The starting design is a 94-residue minibinder that lays several β-strands and a loop against an isomerase protein from Ralstonia.

Target sequence: MVVSFIRKATEQTLVHEYGLAGMRTLPWDGMNSPFGSAYCVVAPGTSSLAHVNQPADEDELFVCIAGRASVIVGEARIEMAQGDQIFIPRGLNHYVDNDGDAPFVFFTVWWNSAGAEAYLDVEAKQRAIGEYA

Starting binder sequence: RREFLQRVAQLPEDSPDPGADIAAIVLEVAKEFDPDANVGVGDIVVEPSELRPNDYIVDVYDSGVDPDTGEPIAKAVVSRDPDTNEVVINVQRV

This is the structural model for those sequences.
């Protein structure tokens, strides 16, 4: 039987990678997901490590939960605050620069073409045959 | 600013020790970034990422430093395409 679950972000569940503290949310043990995701914290006065997603067709979305920081995407420096969302296209180097006094907390989701196409296939099929769920 | 160096490389297919292959690649990139660095392949610690399963998190130490007690002089993120084994390496000083 599949039941609802909770993952709590605590000192014990956060791992230090990429110059930030993070906790993978999906996929989780025994649950498939067409995307990966994590809860991340960048400490005040620090920057995360620069990173390019692989495979090369993998896009990413950041959603700010708390605080504010600059997000570098390729050559752009974009300010991000609570409630903001930044789409990070495939192939671009990216990192977070938190030069403020408070933690910058964000949720991130990444997916490749196969994940995106699986979702769109359902919608395209419904439109093509005139059925809606 | 040029606080990191990015390179693309190919991991061997069916490597018996992917960590060693990654360490060798990161050493080459680290030496390109800082040719005077006192680093050998044995000074590079590679671990698979818990957050992103196809990535590796890499710490680079000066040869005179004990990794168990000292601090790295550089860090790298190695992002791997699981289908092609192509990697993108980002190395930066810390």
């Amino acid at each position: 039987m599949v039941v609802s679950f909770i993952r709590k972000a605590t000192e014990q569940t956060l791992v230090h990678e990429y110059g930030l503290a993070g906790m993978r949310t999906l996929p989780w043990d025994g649950m498939n997901s067409p995307f990966g995701s994590a809860y991340c914290v960048v400490a005040p006065g620090t920057s995360s490590l620069a990173h390019v997603n692989q495979p090369a067709d993998e896009d990413e979305l950041f959603v700010c939960i708390a605080g504010r920081a600059s997000v570098i995407v390729g050559e752009a420096r974009i300010e991000m605050a609570q409630g903001d969302q930044i789409f990070i296209p495939r192939g671009l180097n990216h990192y977070v620069d938190n030069d403020g006094d408070a933690p910058f907390v964000f949720f991130t989701v990444w997916w490749n073409s196969a994940g995106a196409e699986a979702y769109l296939d359902v919608e395209a099929k419904q439109r093509a045959i005139g059925e809606y769920a | 600013r040029r606080e990191f160096l990015q390179r693309v490389a190919q991991l061997p297919e069916d490597s018996p020790d992917p960590g060693a292959d990654i360490a060798a690649i990161v050493l080459e990139v680290a030496k390109e970034f800082d040719p005077d660095a006192n680093v050998g392949v044995g000074d590079i610690v590679v671990e698979p990422s818990e957050l992103r399963p196809n990535d590796y998190i890499v710490d680079v130490y000066d040869s005179g430093v004990d990794p168990d007690t000292g601090e790295p002089i550089a860090k790298a993120v190695v992002s791997r395409d699981p289908d092609t084994n192509e990697v993108v390496i980002n190395v930066q000083r810390v």

The binder's loop from Ser49 to Arg52 runs along target Val15, Glu17 and Tyr18, with Asp55 and Ile57 of binder strand 3 alongside. Binder strands 1, 4 and 5 cover the target loop from Leu49 to Pro55 and the nearby target Asn93. All structures and effects on binding here are a model's predictions, presumably reasonable but not measured. Each trial mutates the best design so far, called the parent.

Trial 1 combines Arg52→Phe and Asp81→Phe. In the binder loop, Arg52 lies against target Tyr18 and Trp110 and forms a salt bridge with target Glu58, while Asp81 on strand 4 touches target Pro55. The pair likely makes the design a far looser binder than the parent, and it is discarded. The variant cannot be placed reliably on the target, so its contacts are unknown. Losing the salt bridge is a plausible cause, but the mutations cannot be judged separately.

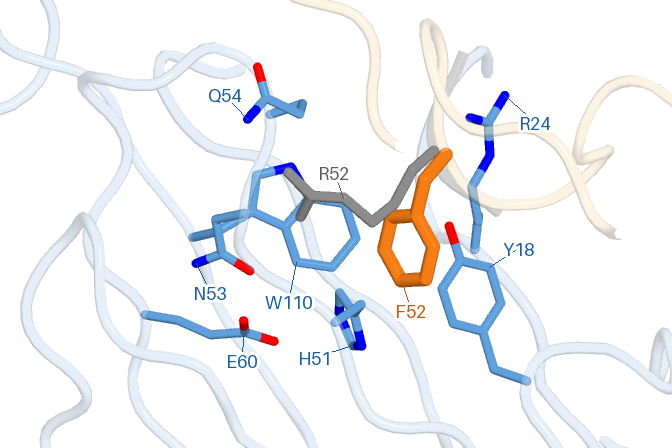
Arg52→Phe, with the old side chain in gray, the new one in orange, and target residues including Tyr18, Glu60 and Trp110 in blue. The close-ups each come from a single predicted structure, whose polar contacts are dashed; only those that persist from model to model count as bonds in the text.

Trial 2 makes Pro48→Asn on strand 2, where the proline only grazes target Glu17. Carrying this mutation, the binder forms an interaction predicted to roughly match the parent's, so the parent stays. The asparagine is just as marginal a neighbor of Glu17, which suggests that this position contributes little.

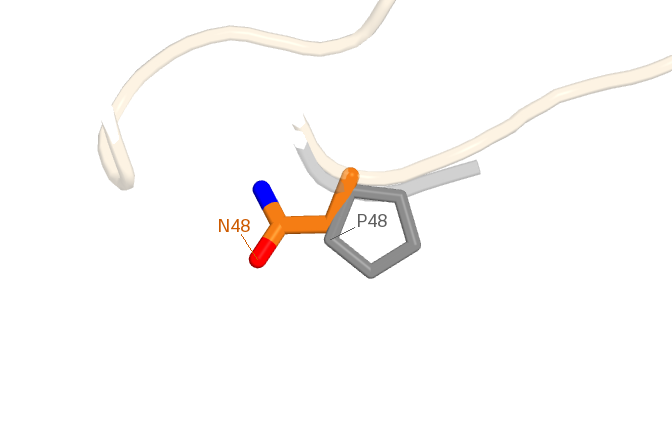
Pro48→Asn, with no target residue near enough to be drawn.

Trial 3 tests Glu50→Ser in the loop. The glutamate rests on target Val15, and its backbone hydrogen-bonds to target Glu17. The variant's computed affinity comes out about even with the parent's, and it is not adopted. Serine keeps the backbone bond and trades the Val15 contact for a further hydrogen bond to Glu17, changes that may offset each other.

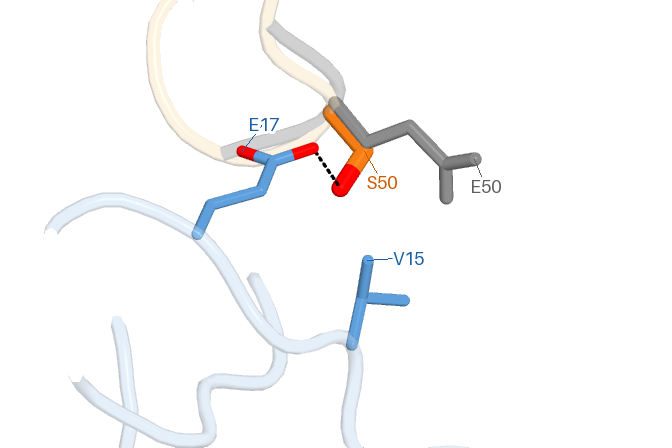
Glu50→Ser beside target Val15 and Glu17.

Trial 4 makes Leu51→Tyr. This loop leucine nestles among target Val15, Glu17, Tyr18, Gly22, Met23 and Arg24, with its backbone bonded to Glu17. The mutation is a predicted setback for binding, and leucine stays. Tyrosine reaches target Ala38 and hydrogen-bonds to the backbone of Val15 and Gly22, but gives up Met23, Arg24 and the backbone bond to Glu17. The longer, rigid ring probably changes how the loop sits.

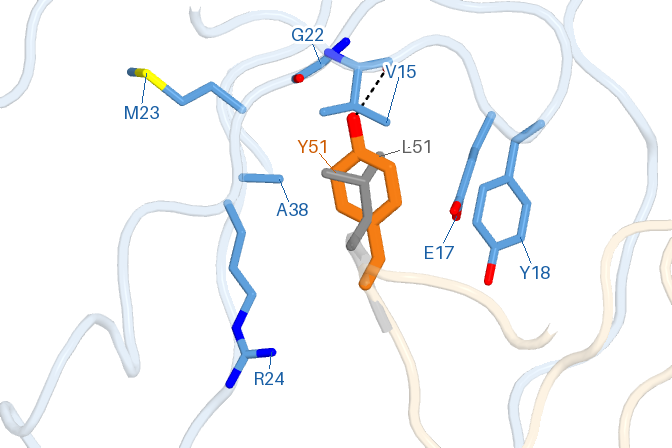
Leu51→Tyr among target Val15, Glu17, Tyr18, Gly22, Met23, Arg24 and Ala38.

Trial 5 pairs Phe4→Gln with Pro53→Asp. Phe4, on strand 1, leans on target Ala50 and Asn93, and Pro53, in the loop, hardly reaches target Arg24. Where both mutations are made, modelled affinity is essentially preserved, and the parent is retained. Asp53 forms a salt bridge with Arg24, whereas Gln4 loses most of the ring's packing. A gain may cancel a loss, though both could simply be small.

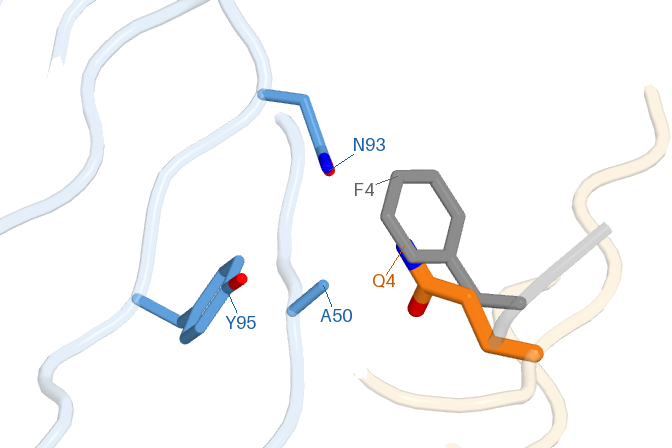
Phe4→Gln near target Ala50, Asn93 and Tyr95.

Trial 6 introduces Val88→Ile on strand 5, where the valine touches target Gln54. This is predicted to make the design a tighter binder, and the variant becomes the parent. Isoleucine keeps Gln54 and also reaches target Val52, while the backbone of binder Arg2 gains a hydrogen bond to target Tyr95. The extra carbon probably extends the hydrophobic contact while preserving the β-branching that suits a strand.

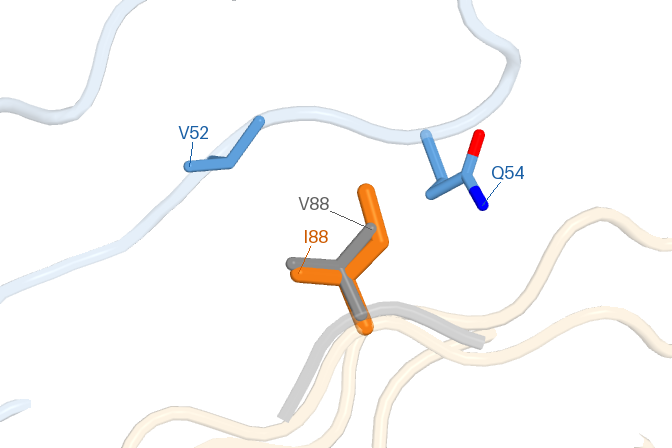
Val88→Ile beside target Val52 and Gln54.

Trial 7 combines Ile57→Val and Arg80→Ile. Ile57, on strand 3, sits against target Glu17 and Tyr18, and Arg80, on strand 4, just brushes target Gln54. Carrying both, the binder forms an interaction computed to be far weaker than the parent's, and neither is kept. Val57 no longer reaches Tyr18, Ile80 remains peripheral, and binder Arg2 loses its hold on target Tyr95. Reduced packing on Tyr18 may matter, but so may replacing a charged residue with a hydrophobic one at position 80.

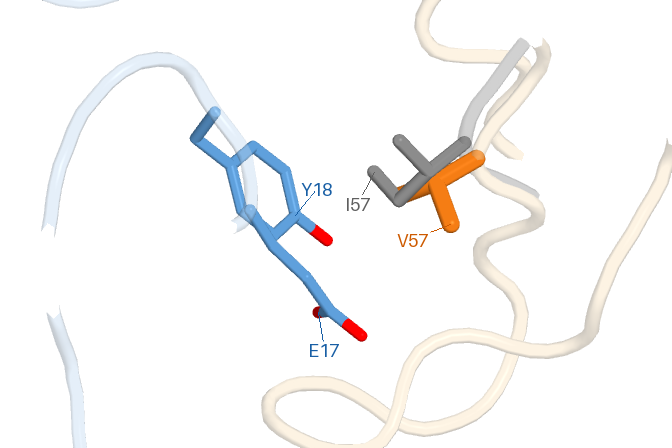
Ile57→Val beside target Glu17 and Tyr18.

Trial 8 makes Gln92→Tyr on strand 5. The glutamine contacts target Leu49 and hydrogen-bonds to the backbone of target Ala50. The variant's predicted affinity comes out behind the parent's, so glutamine stays. Tyrosine retains both interactions and adds packing against Ala50, while binder Asn90 exchanges its own packing there for a hydrogen bond. These contacts do not explain the decline.

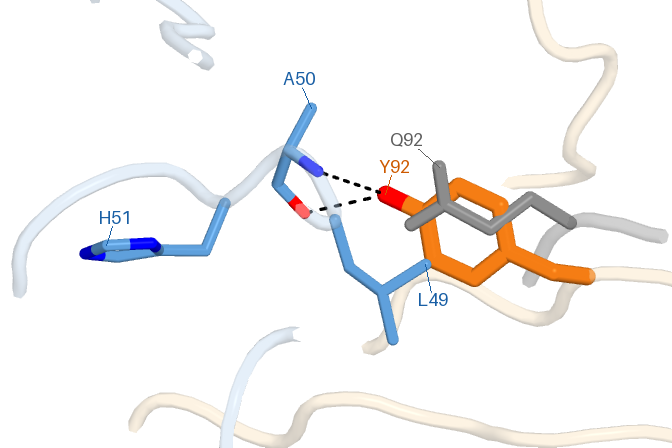
Gln92→Tyr near target Leu49, Ala50 and His51.

Trial 9 tests Ile88→His, replacing the side chain that spans target Val52 and Gln54. Introduced into this binder, histidine is an expected setback for binding, and isoleucine remains. The Val52 contact disappears, as does the bond from binder Arg2 to target Tyr95. Valine and histidine both lack these features and both trail isoleucine, which supports the idea that position 88 needs an aliphatic group long enough to reach Val52.

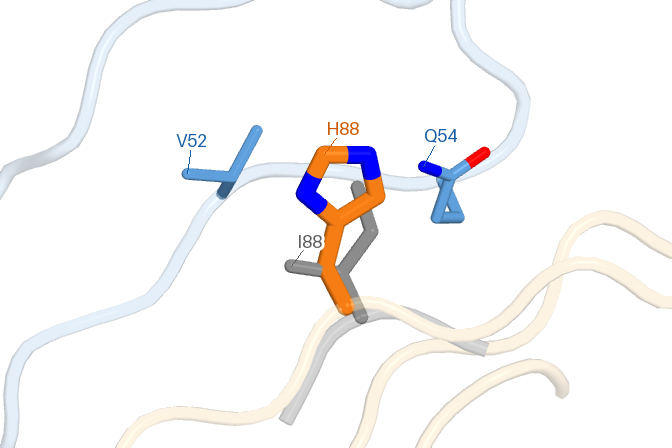
Ile88→His beside target Val52 and Gln54.

Trial 10 makes Asn90→Trp on strand 5, where the asparagine touches target Ala50. With this mutation, computed affinity holds roughly steady, and the parent is unchanged. Tryptophan spreads over target Ala50, His51, Val52 and Asn93, but binder Phe4 loses its contact with Asn93, and binder Arg2 its bond to target Tyr95. The large ring may gain only as much as it costs its neighbors.

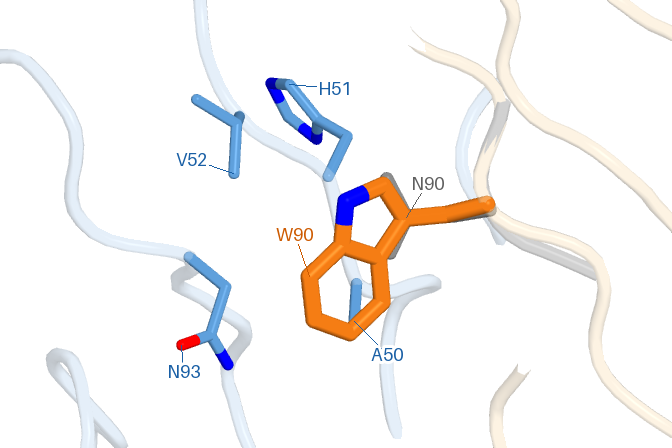
Asn90→Trp with target Ala50, His51, Val52 and Asn93.

Trial 11 introduces Ile57→Met at the strand 3 position facing target Glu17 and Tyr18. The mutation is predicted to give a tighter binder than the parent, and it is carried forward. Methionine touches the same residues, and binder Arg2 actually loses contact with target Tyr95, so no new partner accounts for the gain. A longer, flexible side chain may fit more closely against Tyr18, which the shorter valine fails to reach.

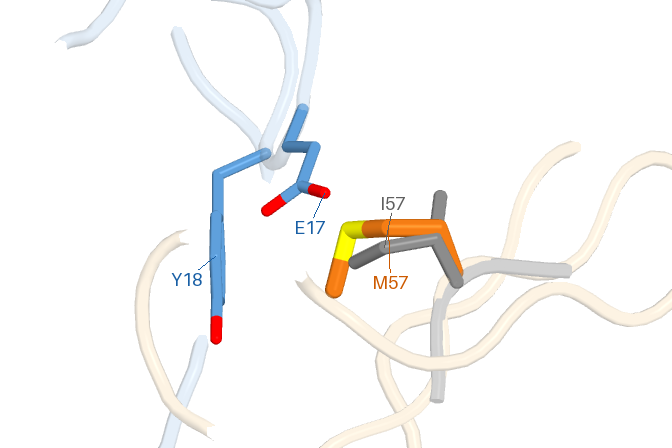
Ile57→Met beside target Glu17 and Tyr18.

Trial 12 pairs Gln6→Glu with Glu47→Arg. Gln6, on strand 1, hydrogen-bonds to target Asn93, and Glu47, on strand 2, has no lasting partner on the target. Carrying both, the binder forms a modelled interaction stronger than the parent's, and this variant becomes the parent. Glu6 keeps the bond and Arg47 still finds no regular partner, but binder Arg2 now hydrogen-bonds to target Tyr95 and the backbone of target Ser47 and Ser48. The redistributed charge may help position the binder's N-terminus, though neither mutation can be credited alone.

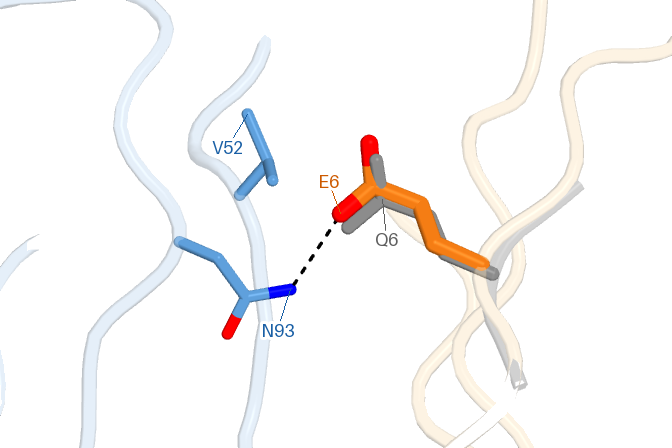
Gln6→Glu near target Val52 and Asn93.

Trial 13 makes Ser79→Ile on strand 4. The serine hydrogen-bonds to the backbone of target Val52 and touches target Gln54. Set against the parent, the variant comes out behind in predicted affinity and is dropped. Isoleucine contacts the whole target stretch from His51 to Gln54, but its side chain cannot form a hydrogen bond. Covering a polar backbone group without satisfying it probably costs more than the added packing returns.

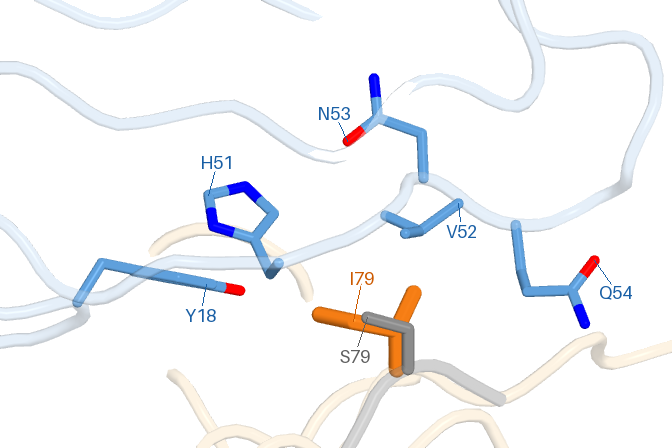
Ser79→Ile with target Tyr18, His51, Val52, Asn53 and Gln54.

Trial 14 tests Ser49→Asn in the loop, where the serine hydrogen-bonds to target Glu17. The mutation is a large predicted setback for binding, and serine stays. Asparagine still bonds to Glu17, but binder Glu50 leaves target Val15, and binder Arg2 loses its bonds to target Ser47 and Ser48, while new contacts appear elsewhere. The larger side chain may shift the whole binder, although the local contacts do not explain so large an effect.

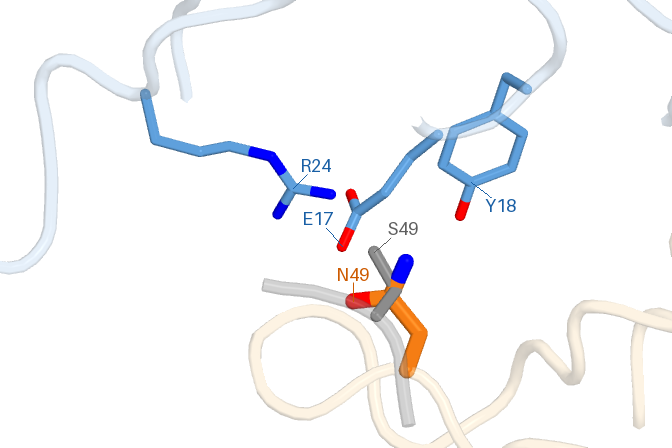
Ser49→Asn near target Glu17, Tyr18 and Arg24.

Trial 15 combines Leu51→Arg and Asp55→Glu. Leu51 occupies its site between target Val15, Tyr18, Met23 and their neighbors, and Asp55, on strand 3, both touches and hydrogen-bonds to target Tyr18. Where both are made, computed affinity falls sharply, and the parent stands. Arg51 gains a salt bridge with target Glu17 but loses its backbone bond to that residue and its packing on Tyr18 and Met23. Glu55 adds hydrogen bonds yet comes close to target Glu58. Lost hydrophobic packing and repulsion between the glutamates could each contribute.

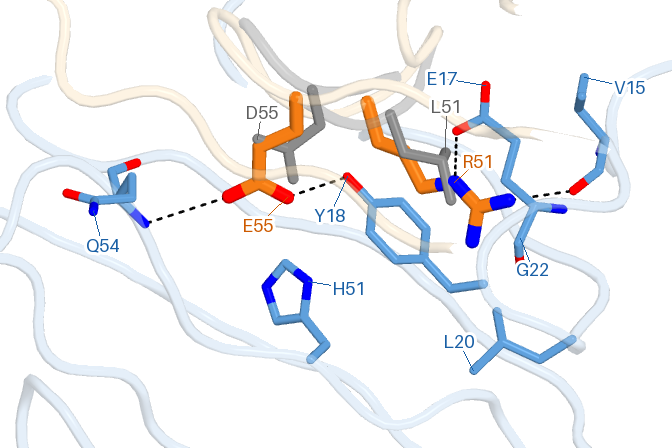
Leu51→Arg and Asp55→Glu among target residues including Val15, Glu17, Tyr18, His51 and Gln54.

Trial 16 makes Glu50→Phe, replacing the loop residue that rests on target Val15 and bonds through its backbone to target Glu17. The binder is predicted to be neither appreciably tighter nor looser, so the parent is kept. Phenylalanine preserves both contacts and adds a backbone hydrogen bond to target Arg24. Because glutamate, serine and phenylalanine fare alike, this position probably contributes mainly through its backbone.

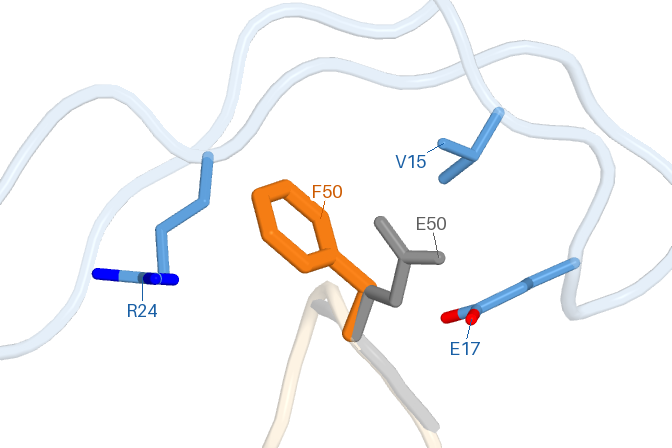
Glu50→Phe beside target Val15, Glu17 and Arg24.

The best design overall comes from trial 12. It carries Gln6→Glu, Glu47→Arg, Ile57→Met and Val88→Ile, has a confidently modelled interface, and is predicted to bind far better than the starting design.

Final binder sequence: RREFLERVAQLPEDSPDPGADIAAIVLEVAKEFDPDANVGVGDIVVRPSELRPNDYMVDVYDSGVDPDTGEPIAKAVVSRDPDTNEVIINVQRV

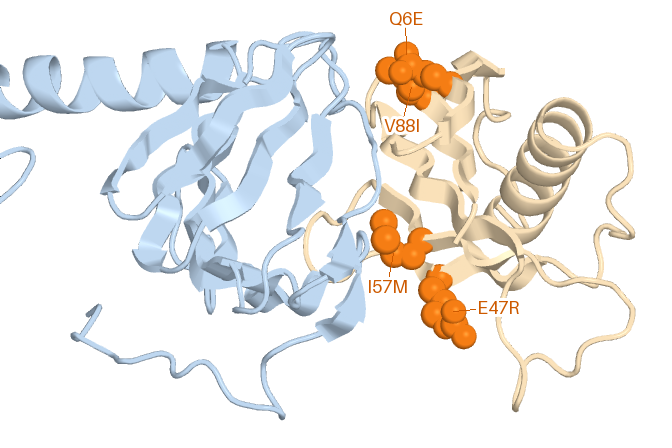
The final complex, with the target in pale blue, the binder in pale orange, and side chains that differ from the start as orange spheres.

Around target Glu17 and Tyr18, the predictions favor a closely fitted binder loop, with a small hydrogen-bonding serine at 49 and a hydrophobic leucine at 51, supported by a flexible methionine at 57. Binder Arg52, paired with target Glu58, and the short Asp55, bonded to target Tyr18, also seem worth keeping, although each is tested only alongside another mutation. Binder positions 48 and 50 tolerate the substitutions tried.

Along the target loop from Leu49 to Pro55, the predictions favor serine at binder position 79 to satisfy the backbone of target Val52, isoleucine at 88 to pack against that same residue, and glutamine over tyrosine at 92. Binder Glu6 and Arg47 are favored as a pair. The predictions argue against tyrosine or, less certainly, arginine at 51, and against enlarging the serines at 49 and 79. None of the variants with a new aromatic ring improves on its parent, so this target appears to reward a close fit and intact backbone hydrogen bonds more than added bulk.